Q: What is the target?

A: A DUF1659 domain-containing protein from Weissella muntiaci, possibly just one domain of it. The site spans helices and neighbouring loops.

Q: The binder is an antibody Fv.

Target sequence: MKIKLTQKQFDVIEAAKKTKVQKTLKNGKHEYVDATQLEAQRALAKFYINNRFGSEILLSEVMAVYEGRAVAEIMEEG

Starting binder: VH: QVQLVQSGAEVKKPGASVKVSCKASGYTDTKFSIHWVRQAPGQGLEWIGKIAFHSGKTHFNQKFEDRATLTVDRSTSTVYMELSSLRSEDTAVYYCAKLLDSPSDYWGQGTTVTVSS VL: DIQMTQSPSSLSASVGDRVTITCRTSGNVKFFLAWYQQKPGKAPKLLIYNARDLADAVPSRFSGSGSGTDYTLTISSLQPEDFATYYCQHLLTIPYTFGGGTKVEIK

Structure prediction before any mutation:
Amino acid sequence: MKIKLTQKQFDVIEAAKKTKVQKTLKNGKHEYVDATQLEAQRALAKFYINNRFGSEILLSEVMAVYEGRAVAEIMEEG
Amino acid sequence: QVQLVQSGAEVKKPGASVKVSCKASGYTDTKFSIHWVRQAPGQGLEWIGKIAFHSGKTHFNQKFEDRATLTVDRSTSTVYMELSSLRSEDTAVYYCAKLLDSPSDYWGQGTTVTVSS
Amino acid sequence: DIQMTQSPSSLSASVGDRVTITCRTSGNVKFFLAWYQQKPGKAPKLLIYNARDLADAVPSRFSGSGSGTDYTLTISSLQPEDFATYYCQHLLTIPYTFGGGTKVEIK
């Protein structure tokens, strides 16, 4: 299944796969680690809203590309 | 601030169609969708479908797909929902809403559609 | 279609009470869940989106929690203006179904 995305939309999905989260250590300092799958899904939902995918693209389609169940077909921006 | 203003109440007979308008104002770009949600008297909320304001692309609840039509006229900033083959169970308040594209929602005031013989 | 089961369907509470409303989904909605408040004769108003994020201009006494198939709306200290009906809605796959609602009434 192919999902038509702009390059910007595709880049947002790929960036979500590399999401890092802040973890507070016992000493009160912070480190950034790779997100768990659940944390990455939450980050993707925020990206979906912030980038207004929902006007043209279903969240289910974005999730399919994110999870590798669908292939992105990059469209030129207008 | 985004505002959605809907057309007035409708009284229809079974088998007729109704077309409800939803005029949008105050938006800063066209990258949003208008959703349609209805509420029968004393009942909960039911999602009908949505239309992308810019492209006119639609998605429907399968329950309504054969009877509902959504259109947009960007020159008047107005979205339309038409429901055909009306039945008494279609009696409800129909809302348009701008959802899922910001941490705020915007709803029309609602349009009461009454279907009676 | 994902079915949404809210509980309770109604409750009575006093100003200052902590109120908890649950929404159980028939399939994993992956945090794509919203909570709305509706007062009689008015359109719904968004309270929580993405299961846990507070919508703009919503008081901090409202919070959301949960994951998977079980989600909760909490009002930490009920105010007079919070007596209303509350709905959950999932937003993962079409149709974007709503729960049956929870009416919060004055005790």

How are the designs compared?

A: Each is set against the template, the best design so far. All structures and binding changes are computed predictions, not observations. H: and L: mark the binder's heavy and light chains, each numbered sequentially; unprefixed residues are the target's.

Q: The first round is T to D at position L:93, in CDR-L3, where threonine grazes S60. What happens?

A: Predicted binding is unchanged. Aspartate hydrogen-bonds to S60 and L:I94 meets L58, but the mutation is not kept.

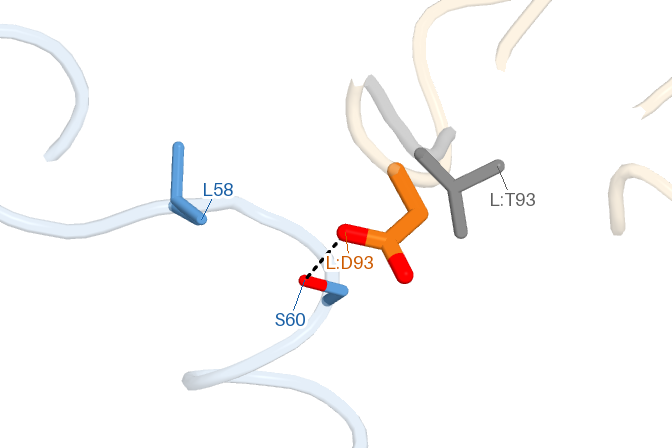
T to D at position L:93 near L58 and S60, with the old side chain gray, the new one orange and target residues blue. Dashes in these pictures mark polar contacts in a single prediction; the discussion ignores those that don't recur across predictions.

Q: And H to R at position H:54, in CDR-H2? Histidine only brushes E56.

A: It ranks about the same. Arginine skims E56 and G78 without forming a salt bridge, so its charge probably adds little.

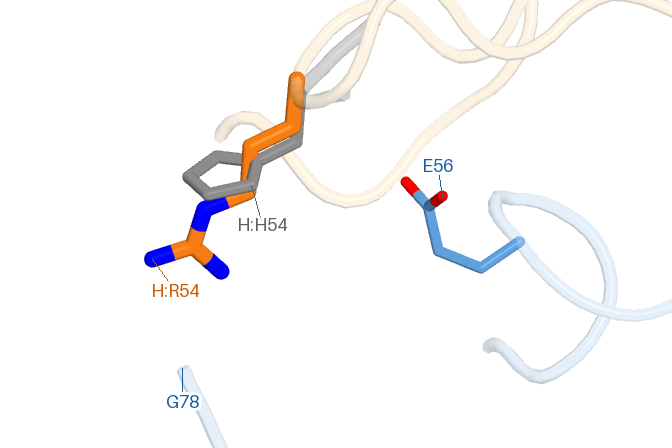
H to R at position H:54, with E56 and G78.

Q: Next come K to Y at position H:31, in CDR-H1, and Y to W at position L:49, in the framework. Lysine grazes R52 and S55; tyrosine rests on I49.

A: The ranking holds steady. The new tyrosine lies against R52, and tryptophan covers K46 and I49, yet the added contact brings no net gain.

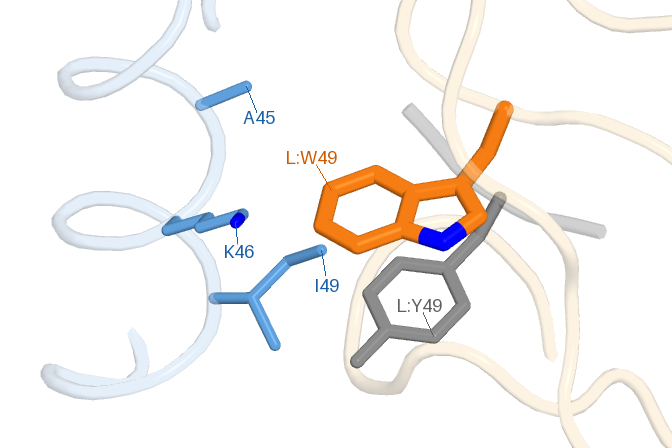
Y to W at position L:49, with A45, K46 and I49.

Q: What about K to R at position L:30, in CDR-L1? Lysine leans on Q41 and forms a salt bridge with E67.

A: Predicted binding stays level. Arginine keeps the bridge and sits near the positive R69, apparently offering no advantage over lysine.

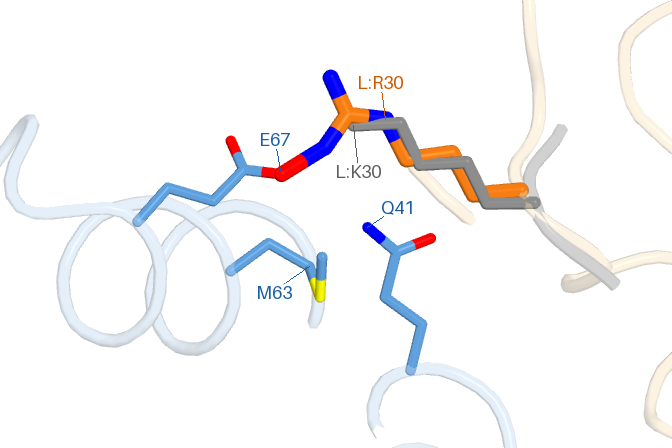
K to R at position L:30, with Q41, M63 and E67.

Q: And Y to M at position L:49, replacing the ring against I49?

A: It ranks much the same, so the starting design remains the template. Methionine hardly reaches I49, suggesting this contact contributes little.

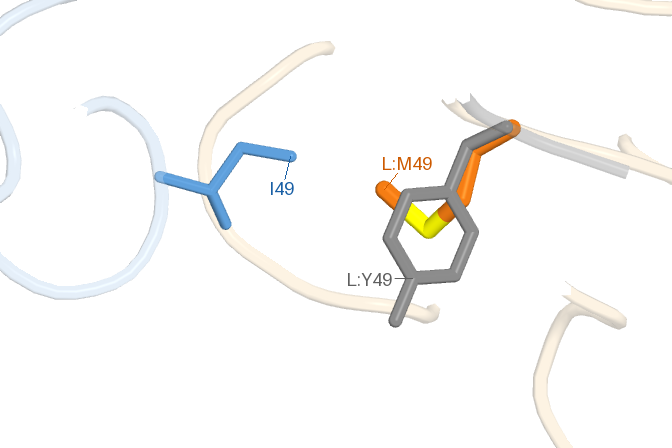
Y to M at position L:49, with I49.

Q: What of F to V at position L:31, in CDR-L1? Phenylalanine lies against L38 and R42.

A: This is predicted to bind more tightly and becomes the template. Valine contacts Q41 and R42, and the L:G66 backbone hydrogen-bonds to R42, though L:D53 loses its salt bridge there. A smaller side chain may let the loop settle against the helix.

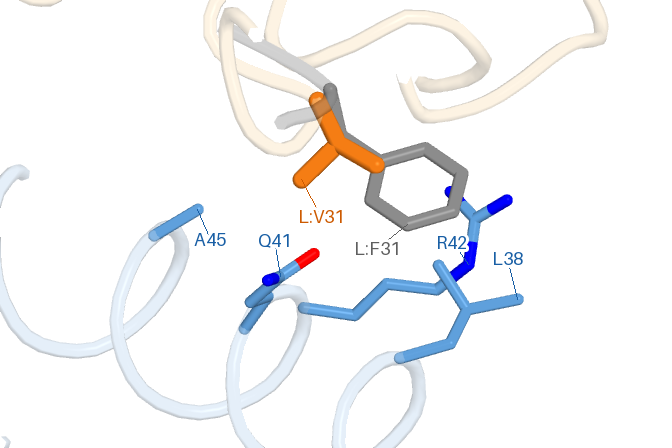
F to V at position L:31, with L38, Q41, R42 and A45.

Q: In CDR-H3, aspartate brushes I49 and R52. How does D to F at position H:101 fare?

A: It ranks lower. The ring reaches Y48, but backbone hydrogen bonds from S55 to H:S33 and from A45 to L:N50 disappear, as does the contact between L:V31 and Q41. The bulk may nudge both chains out of place.

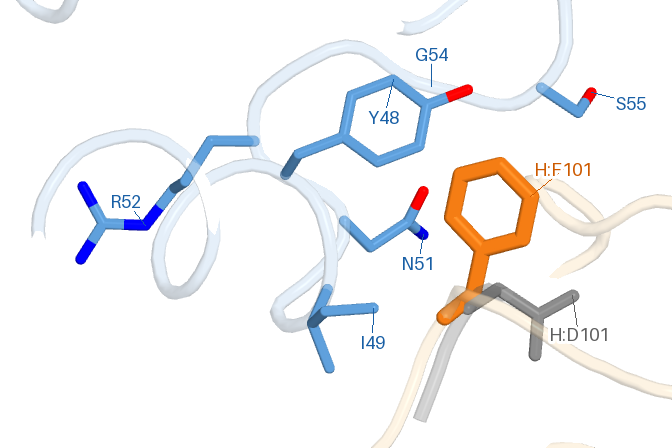
D to F at position H:101, with Y48, I49 and R52.

Q: And S to P at position H:33, in CDR-H1? Serine hydrogen-bonds to the backbone of G54 and S55.

A: Predicted binding is reduced. Proline rests against S55 but cannot donate a hydrogen bond, a likely cost beside this loop's backbone. Light-chain contacts with Q41 and A45 also slip.

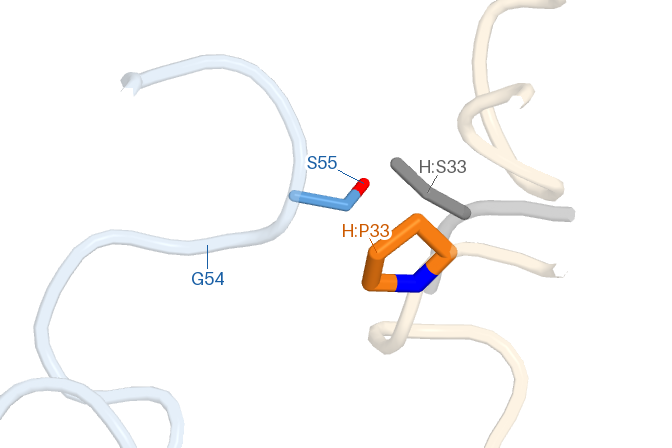
S to P at position H:33, with G54 and S55.

Q: This round combines L to Y at position L:91 with T to D at position L:93. The old CDR-L3 residues just skim L59 and S60, respectively.

A: The pair ranks higher, and both enter the template. Tyrosine contacts Y48 and L59, plausibly filling hydrophobic space that leucine left open, while aspartate hydrogen-bonds to S60. Aspartate alone made no difference earlier, which points toward tyrosine, but tyrosine is not tested alone.

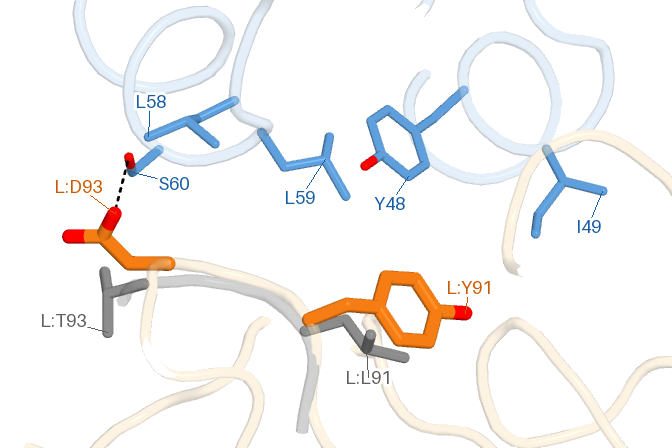
L to Y at position L:91 and T to D at position L:93, with Y48, L59 and S60.

Q: What about K to Y at position L:30? Lysine now touches Q41 and M63, besides its salt bridge with E67.

A: The result is a better predicted binder and the new template. Tyrosine lies across all three and hydrogen-bonds to E67. Its ring probably covers this patch better, while its hydroxyl keeps a polar link, making positive charge unnecessary.

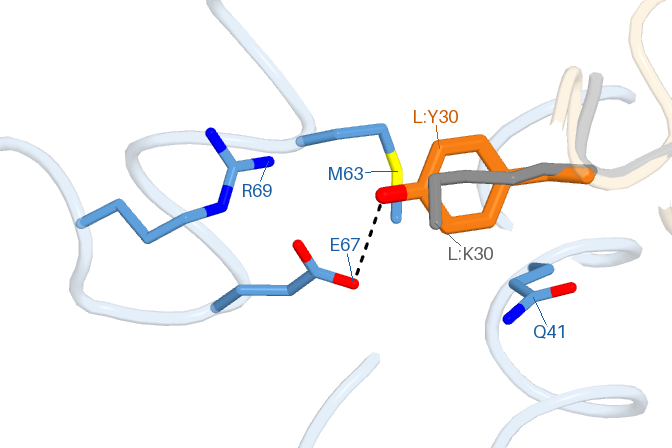
K to Y at position L:30, with Q41, M63 and E67.

Q: In CDR-L2, arginine presses against the like-charged R42. Does R to K at position L:52 matter?

A: Predicted binding is unaffected. Lysine keeps both the contact and the charge, so any repulsion presumably remains.

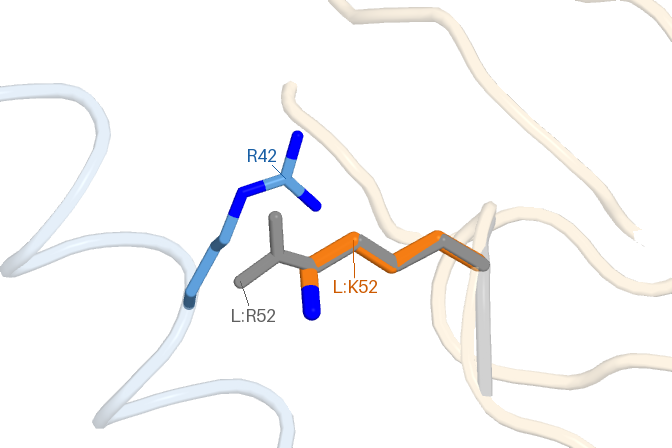
R to K at position L:52, with R42.

Q: And Y to W at position L:30, where tyrosine covers Q41 and M63 and hydrogen-bonds to E67?

A: It is predicted to bind more weakly. Tryptophan touches all three plus Y66, but the hydrogen bond goes, and L:Y91 loses Y48. Extra surface seems not to compensate for the missing hydroxyl and altered fit.

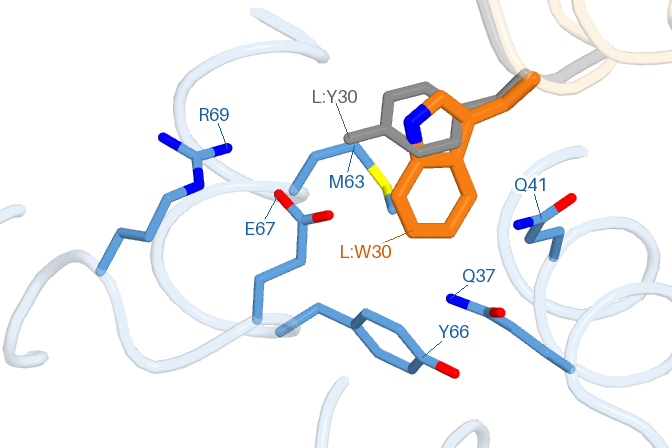
Y to W at position L:30, with Q41, M63, Y66 and E67.

Q: What follows from D to R at position L:93, where aspartate hydrogen-bonds to S60?

A: The design ranks about level, and aspartate stays. Arginine merely grazes S60. With threonine, aspartate and arginine faring alike, that bond looks dispensable.

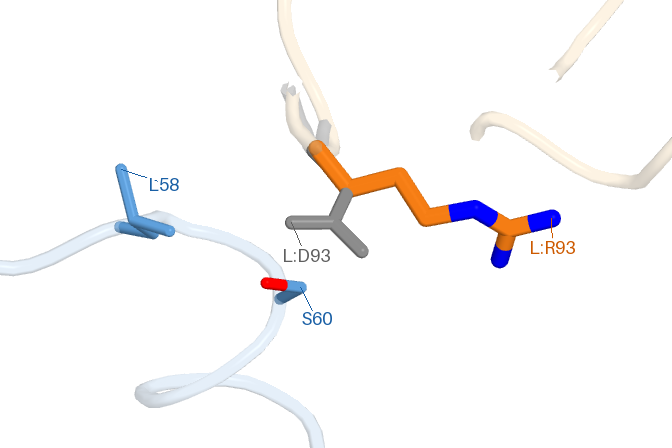
D to R at position L:93, with L58 and S60.

Q: Now take S to T at position H:55, in CDR-H2, and D to S at position L:53, in CDR-L2. Serine hydrogen-bonds to E56; aspartate forms a salt bridge with K46.

A: This ranks far worse, and the binder adopts a different pose. Threonine meets M75, while the new serine has no consistent target contact. Losing two polar anchors may unseat the binder, but neither mutation can be singled out.

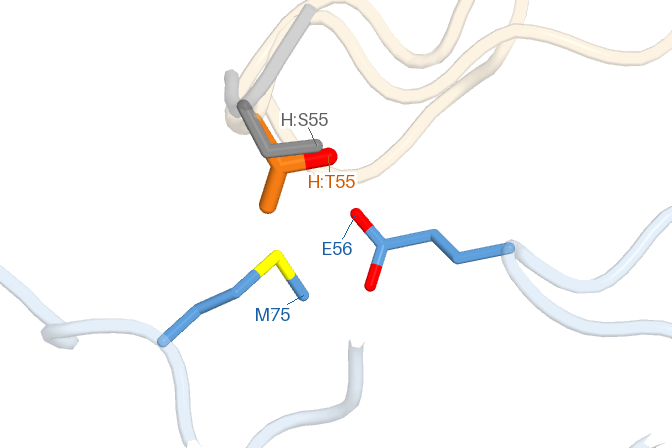
S to T at position H:55, with E56 and M75, the old binder overlaid on the new pose.

Q: And F to L at position L:32, in CDR-L1, with L to I at position L:92, in CDR-L3? Phenylalanine covers A45, L59 and M63. Leucine contacts L59 and S60, with a backbone-to-backbone hydrogen bond to S60.

A: This is a far poorer predicted binder. The new leucine misses M63, isoleucine scarcely reaches L59 and S60 and loses the hydrogen bond, and L:Y30 leaves Q41 and M63. The hydrophobic centre appears sensitive to shape, though the two effects cannot be separated.

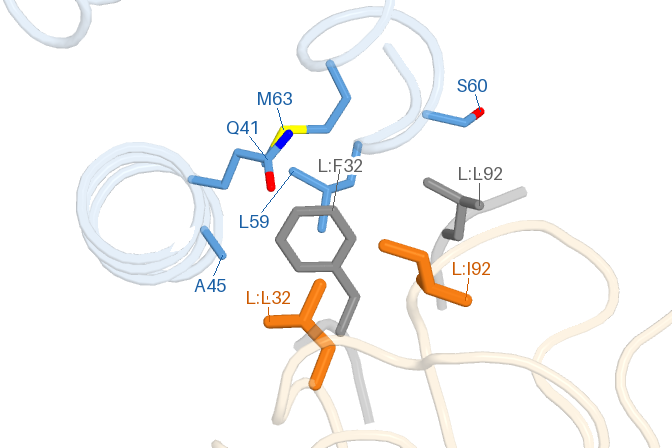
F to L at position L:32 and L to I at position L:92, with A45, L59, S60 and M63.

Q: Which design is best overall?

A: The template from round ten, carrying L:Y30, L:V31, L:Y91 and L:D93 with the original heavy chain. It ranks far better than the start, and its interface is confidently predicted.

Final binder: VH: QVQLVQSGAEVKKPGASVKVSCKASGYTDTKFSIHWVRQAPGQGLEWIGKIAFHSGKTHFNQKFEDRATLTVDRSTSTVYMELSSLRSEDTAVYYCAKLLDSPSDYWGQGTTVTVSS VL: DIQMTQSPSSLSASVGDRVTITCRTSGNVYVFLAWYQQKPGKAPKLLIYNARDLADAVPSRFSGSGSGTDYTLTISSLQPEDFATYYCQHYLDIPYTFGGGTKVEIK

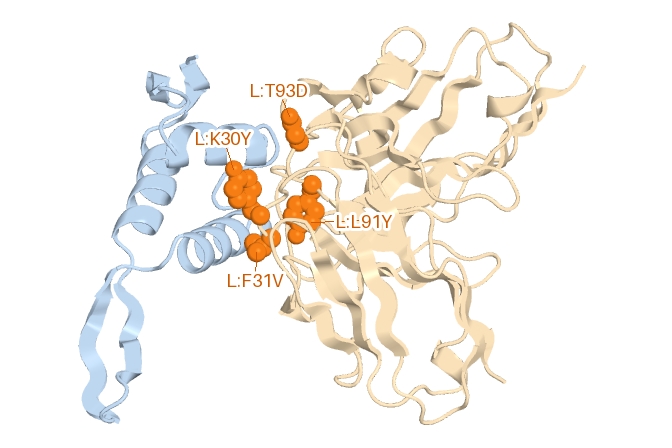
The final complex, with the target pale blue, the binder pale orange and the changed side chains as orange spheres.

Q: What does this target want from a binder?

A: The predictions favor a closely fitted, largely aromatic light-chain surface: tyrosine at L:30 for Q41, M63 and E67, a compact valine at L:31 beside Q41 and R42, and probably tyrosine at L:91 against Y48 and L59. They support retaining L:F32 and L:L92 around L59, and the polar links from H:S33 to the S55 backbone, H:S55 to E56 and L:D53 to K46, though all but H:S33 are changed only in pairs. Positions H:54, L:49, L:52 and L:93 tolerate the substitutions tried. The predictions disfavor tryptophan at L:30, phenylalanine at H:101 and proline at H:33, each of which costs existing hydrogen bonds.